Scientist: The target is an HPr domain-containing protein from Spirochaetota: MKKVNKKVRIGHSHGIHIRIAQEIVKASQQFTSEITLLKPFQPDEPINAGAILDLMTAGIGFNEEVEIICIGEDADKAIKTIEYILISNFDKNG

The starting binder is this nanobody, numbered sequentially along its chain: QVQLQESGGGLVQAGGSLRLSCAASGNSDIFRVMGWYRQAPGKEREFVAAIKNGGTAVYADSVKGRFTISRDNAKNTVYLQMNSLKPEDTAVYYCASSNTNYWGQGTQVTVSS

Folding the sequences together gives this model.
Amino acid sequence: MKKVNKKVRIGHSHGIHIRIAQEIVKASQQFTSEITLLKPFQPDEPINAGAILDLMTAGIGFNEEVEIICIGEDADKAIKTIEYILISNFDKNG
Amino acid sequence: QVQLQESGGGLVQAGGSLRLSCAASGNSDIFRVMGWYRQAPGKEREFVAAIKNGGTAVYADSVKGRFTISRDNAKNTVYLQMNSLKPEDTAVYYCASSNTNYWGQGTQVTVSS
């Protein structure tokens, strides 16, 4: 079973609010891999990227470093998709 | 494996109050995060509120100051106190938890003028 991980910084100016959380969950459902986010210095507080309520209560802010961890047969594709969403800024005009 | 049962919906006049309950049961001993979504006819499902087992709560902007989410960990139950209800709060309210992504039958809330 493949395991891949990558640290990224959140690009969204208002952090992970409801619309961004919905995009993450929607993307996570395309994959069979387990997708987890970890905040820095909080290894015992995994965030299930497929669970909207986990994302909404995690308090992930702009420019915060987050580790993406994907485990499964499609982990390589899953991590690229989740990274793209996290580093983007859908709040920005133009 | 996990069952969520919503209750407490009904018909109420604008300005009124309702309290929704969601009882969690099944083999899961821990509901780390529980919360509420709602869906009005012809509209997309929207997030309403969520609460962690430690008590931290998050609300959609449209309900802040009017709705309060709470939980009783001993009963595995989450509550949504809805005050100052408006016709635009009319929707089916669904309970959810982080462990299931389950959307049960929901409970209808109808707010009349």

All structures and outcomes here are computed predictions, with no binding measurements behind them.

What would you expect K52Y in the binder's CDR2 and S98T in its CDR3 to do to binding?

Colleague: Probably weaken it. Neither the starting design nor this variant has a reliably predicted position on the target, so contacts cannot explain why. The starting design remains the incumbent.

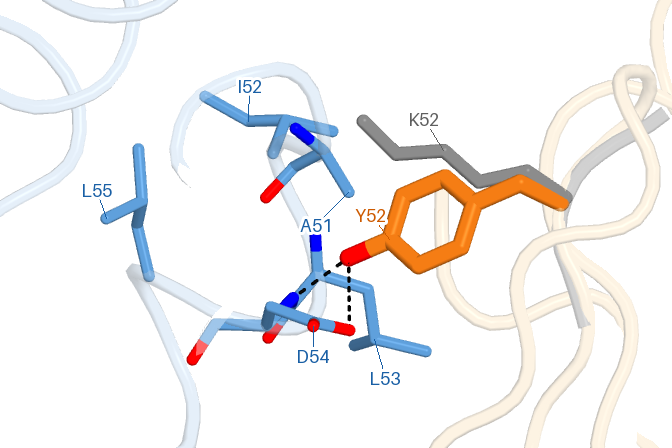
K52Y near target I52, L53 and D54, with the old binder laid onto the new pose and the old side chain gray, the new one orange and target residues blue. Throughout, dashed lines are the polar contacts of just the one model drawn; the text follows the consensus of the predictions, so the two can differ.

Scientist: Are K52N and V58L in CDR2, with A96G and S97V in CDR3, predicted to strengthen or weaken binding?

Colleague: Predicted to weaken it. Again there is no dependable interface to interpret, and the mutations are dropped.

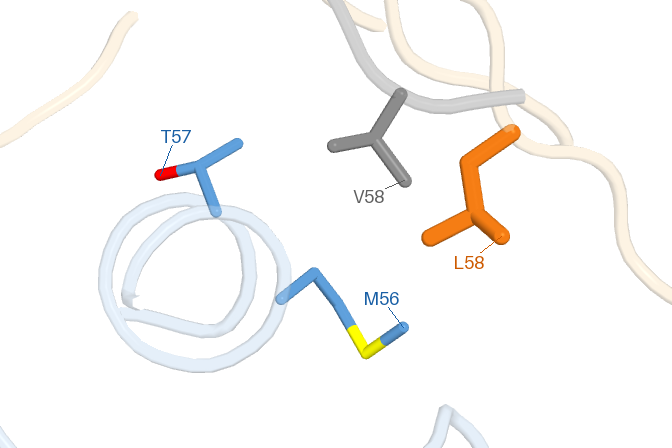
V58L beside target M56 and T57.

Scientist: How does V33S in CDR1 look, together with I51T and K52R in CDR2 and N99D in CDR3?

Colleague: Promising: predicted binding improves, and a defined interface appears. Binder S33 rests against target L53 and hydrogen-bonds to target D54 and T57, offering a hydroxyl that valine lacks. Binder R52 forms a salt bridge with target E45, bonds to the backbone of target D54 and lies against target T57. Binder T51 and D99 only graze the surface. S33 and R52 therefore look like the main contributors, though neither is tested alone. All four mutations carry forward.

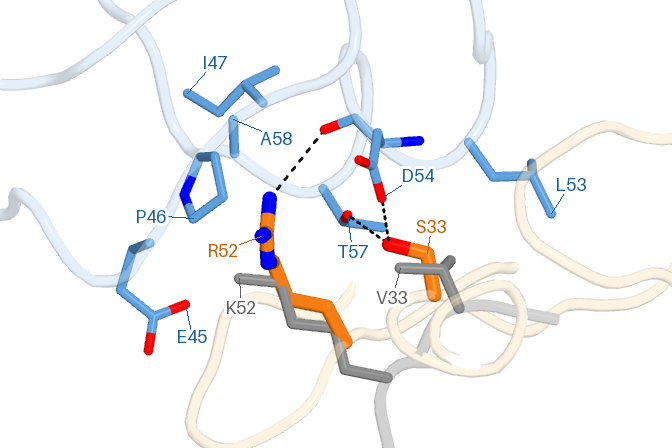
K52R and V33S with target E45, L53, D54 and T57.

Scientist: What would you expect from R32T in CDR1, with R52K, V58L and A96L?

Colleague: Probably much weaker binding, so the incumbent stays. The placement becomes uncertain. Threonine cannot replace binder R32's salt bridge to target D54, and lysine keeps binder R52's charge but loses its branched hydrogen-bonding group. Either loss could matter.

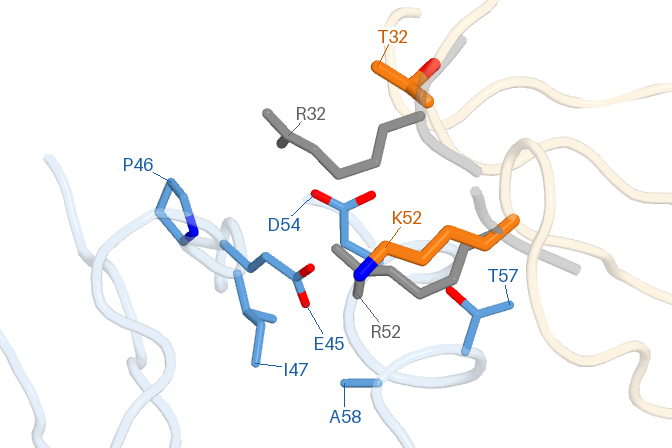
R52K and R32T with target E45, D54 and T57.

Scientist: Is the S33H and V58L variant predicted to bind more or less strongly?

Colleague: Far less strongly in the prediction, with no settled pose, and it is discarded. Histidine may be too large for serine's place among target L53, D54 and T57. Leucine could also disturb the fit that binder V58 has against target M56 and T57.

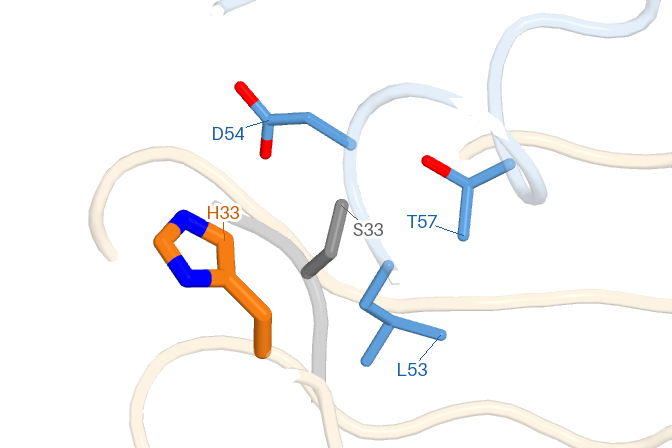
S33H among target L53, D54 and T57.

Scientist: How do M34L in CDR1 and D99S look?

Colleague: Favorable: modelled binding improves, and both are kept. Binder position 34 only brushes target L53 either way. Binder S99 sits against target A51, which the aspartate hardly reached. Elsewhere, binder S98 gains a backbone-to-backbone hydrogen bond with target I52, binder A50 meets target L53, and binder R32 gains contact with target P46 while losing its bridge to target D54. A smaller, neutral residue may let CDR3 settle closer, though M34L could contribute too.

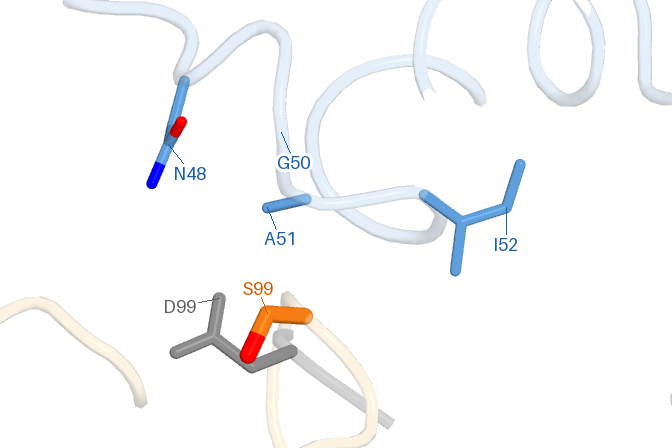
D99S near target N48, A51 and I52.

Scientist: What should S33R, R52H, A96L and S99V do to binding?

Colleague: Probably weaken it greatly. No reliable pose remains, and the incumbent stands. Arginine may crowd the site of binder S33, while histidine lacks the reach of binder R52, which in the incumbent bridges to target D54 and lies along target T57 and A58.

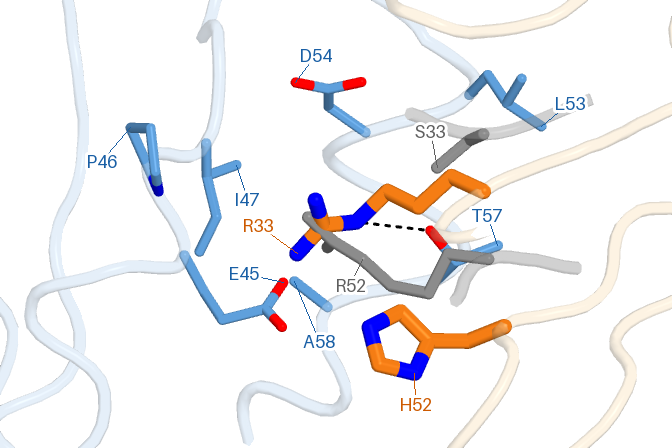
S33R and R52H with target L53, D54, T57 and A58.

Scientist: Are S33K, V58W, S97E and S99F predicted to help or hurt?

Colleague: Predicted to hurt badly, so none is kept. All four enlarge side chains facing the target stretch from A51 to T57. Crowding is a plausible cause, but the variant's placement is too uncertain to locate a clash.

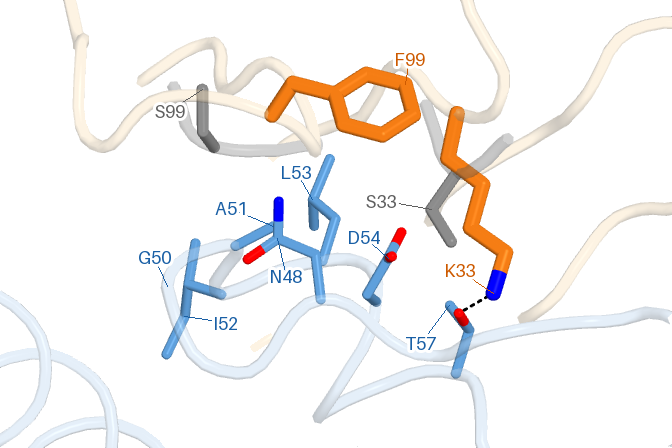
S33K and S99F with target A51, L53, D54 and T57.

Scientist: How about S33Q and G35W in CDR1, with R52H and, in CDR3, T100L?

Colleague: Poor: computed binding deteriorates sharply, leaving no clear interface, and the incumbent holds. The hydrogen bonds from binder S33 and R52 to target D54 are both at risk. Binder G35 and T100 border target L53, where tryptophan in particular may not fit.

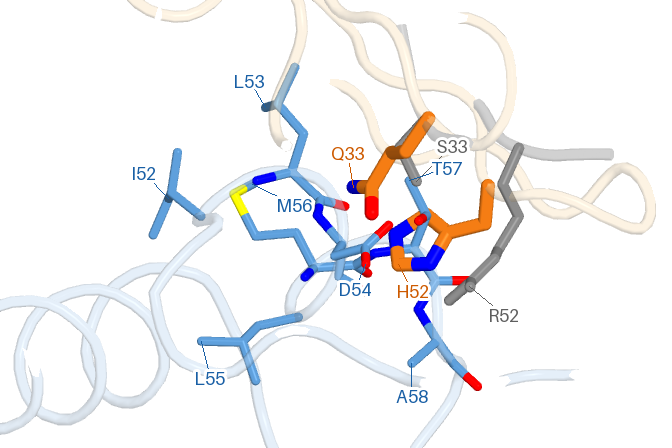
R52H and S33Q near target L53, D54 and T57, with the variant laid onto the earlier design's pose.

Scientist: What would you expect from R32Y and G35V, with A50Y and T56Y in CDR2?

Colleague: Probably far weaker binding. The pose becomes unreliable and the step is rejected. Binder R32 bridges to target E45 in the incumbent, which neutral tyrosine cannot do. Enlarging binder G35 and A50 may also take away the room that target L53 occupies.

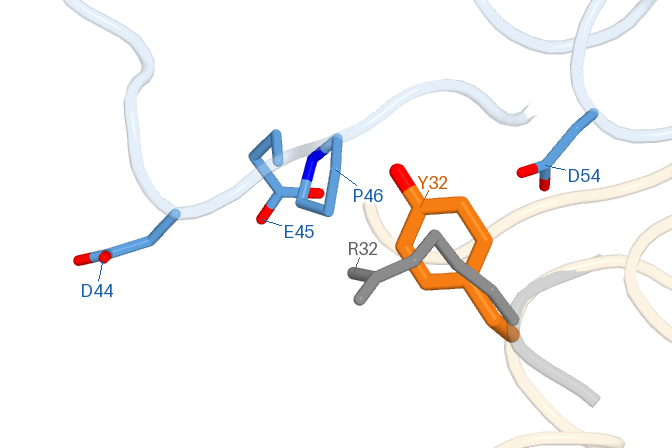
R32Y near target E45, P46 and D54, with the variant laid onto the earlier design's pose.

Scientist: Is R52E with V58L predicted to strengthen or weaken binding?

Colleague: Predicted to weaken it severely, with no trustworthy pose, so both are dropped. Glutamate puts a negative charge where arginine pairs with target D54, suggesting repulsion. The effect of V58L beside target M56 cannot be separated out.

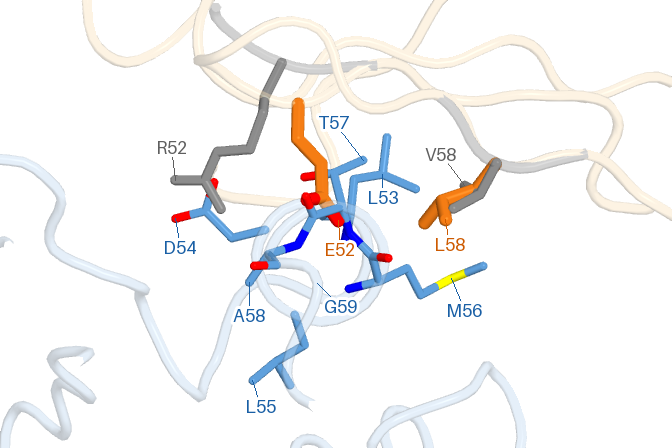
R52E and V58L near target D54, M56 and T57, with the variant laid onto the earlier design's pose.

Scientist: How do F31R in CDR1, G54T and T56R in CDR2, and T100L look?

Colleague: Promising: predicted binding improves, giving a new incumbent. Binder R56 stretches along target T57, A58 and G59, a patch that threonine only skimmed. Binder L100 contacts both target I52 and L53, where threonine met only the latter, and leucine suits that hydrophobic pair. Binder T54 just reaches target E45, and binder R31 has no consistent partner.

Nearby, binder R32 regains its bridge to target D54 and leaves target P46, whose backbone now bonds to binder R52. Binder V58 gains contact with target T57, while binder Y37 loses contact with target L53. Broader packing may explain the gain, but no single mutation can take the credit.

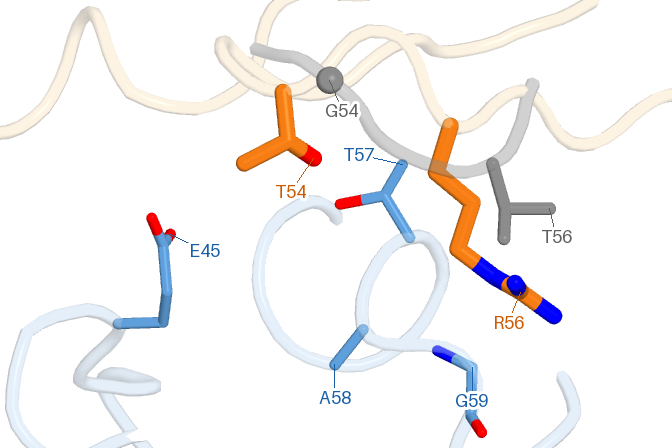
T56R and G54T with target E45, T57, A58 and G59.

Scientist: What would S33N, G35I, R52T and S99K do?

Colleague: Probably weaken binding a great deal, so the incumbent stays. The pose is no longer well defined. Threonine seems too short to maintain binder R52's bonds to target P46, D54 and T57, and the other three mutations add bulk near target A51 and L53.

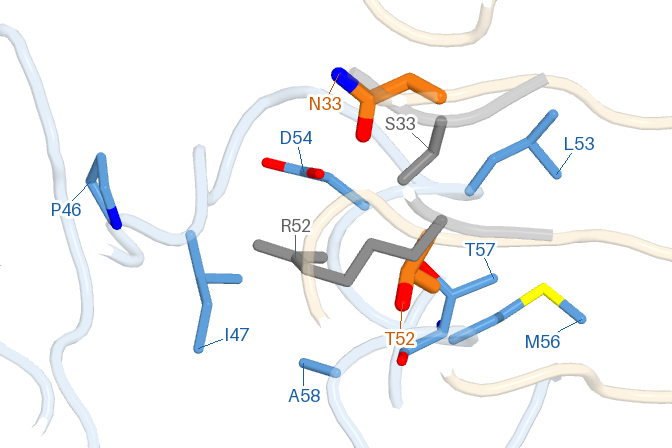
R52T and S33N near target P46, L53, D54 and T57, with the variant laid onto the earlier design's pose.

Scientist: Which way are G35S, T51M, R52N and S97Y predicted to move binding?

Colleague: Steeply down, with no convincing placement, and they are discarded. Asparagine probably cannot span arginine's hydrogen-bond network. The other three positions only graze target L53 or T57, but light contact need not mean room for a larger residue.

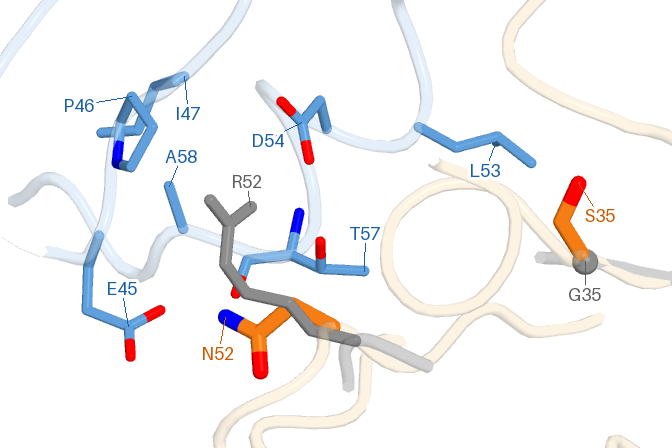
R52N and G35S near target P46, L53, D54 and T57, with the variant laid onto the earlier design's pose.

Scientist: How does L34F with R56G look?

Colleague: Poor: modelled binding deteriorates, and neither is kept. Binder F34 brushes target L53 just as leucine does. Glycine gives up arginine's packing along target T57, A58 and G59, retaining only a faint contact with the first. That is the visible loss, although phenylalanine may carry its own cost.

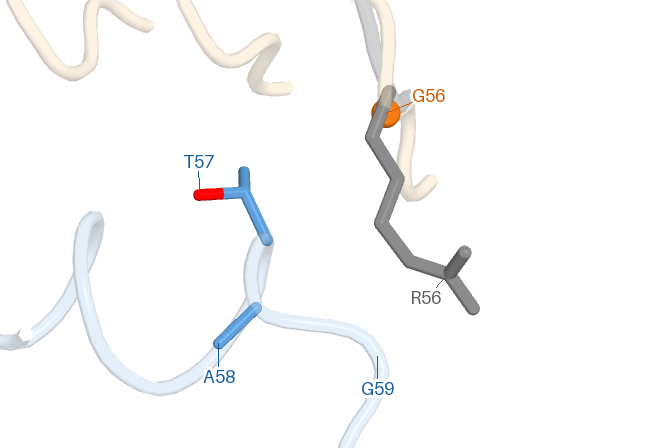
R56G beside target T57, A58 and G59.

Scientist: What would you expect from N53H alone, in CDR2?

Colleague: Probably stronger binding, and it carries forward. Asparagine scarcely reaches target E45, whereas histidine hydrogen-bonds to it, perhaps because the ring places a donor closer to the carboxylate. Binder S33 also gains a backbone hydrogen bond to target D54, while binder R52 loses its salt bridge to that residue.

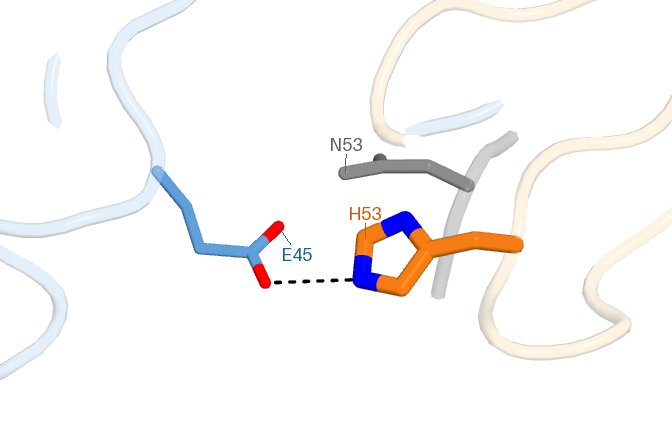
N53H beside target E45.

Scientist: Is L100M predicted to strengthen or weaken binding?

Colleague: Predicted to weaken it, so leucine stays. Methionine keeps contact with target I52 but loses target L53, suggesting that branched leucine fits the pair better. Binder R52's salt bridge to target D54 returns, without making up the difference.

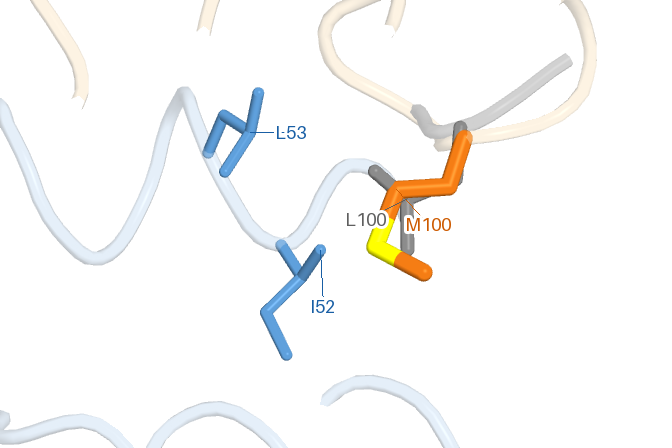
L100M beside target I52 and L53.

Scientist: How do T51L, V58T, S98R and S99N look?

Colleague: Very poor: predicted binding falls sharply, the pose becomes uncertain, and the incumbent remains. Binder S98 bonds backbone to backbone with target I52 and L53 and also hydrogen-bonds to target D54. Arginine may be too bulky for so close an approach, despite its complementary charge. V58T also adds polarity against target M56, so the cause is not isolated.

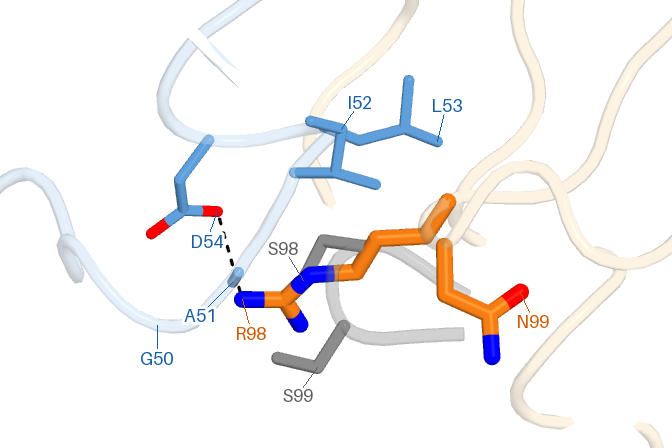
S98R and S99N with target A51, I52, L53 and D54.

Scientist: Which design is best overall?

Colleague: The incumbent from the N53H step, which is predicted to bind far better than the start. It carries F31R, V33S, M34L, I51T, K52R, N53H, G54T, T56R, N99S and T100L: QVQLQESGGGLVQAGGSLRLSCAASGNSDIRRSLGWYRQAPGKEREFVAATRHTGRAVYADSVKGRFTISRDNAKNTVYLQMNSLKPEDTAVYYCASSSLNYWGQGTQVTVSS

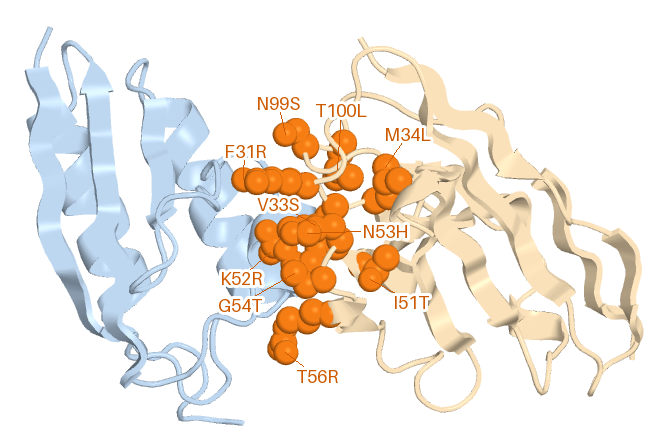
The whole final complex, with the target pale blue, the binder pale orange and side chains that differ from the start as orange spheres.

Scientist: What does this target want from a binder?

Colleague: The predictions favor hydrophobic cover for its helical patch. Binder L100 lies against target I52 and L53, binder A50 against target L53, and binder V58 against target M56 and T57. The binder's framework F47 covers target I18, L53 and M56.

They also favor small polar residues at close range, with binder S33 bonding to target D54 and T57 and binder S98 holding the backbone of target I52 and L53. Longer side chains reach the surroundings. Binder R32 pairs with target D54, binder R52 hydrogen-bonds to target D54 and T57, and binder R56 lies along target T57 to G59. At the acidic loop, binder H53 bonds to target E45 and binder R31 to the backbone of target D44.

The clearest predicted preferences, from single mutations, are histidine over asparagine at binder position 53 and leucine over methionine at 100. Less directly, the combined mutations argue against replacing binder R32 or R52, trimming binder R56 to glycine, or adding bulk at binder positions 33, 35 and 96 to 99.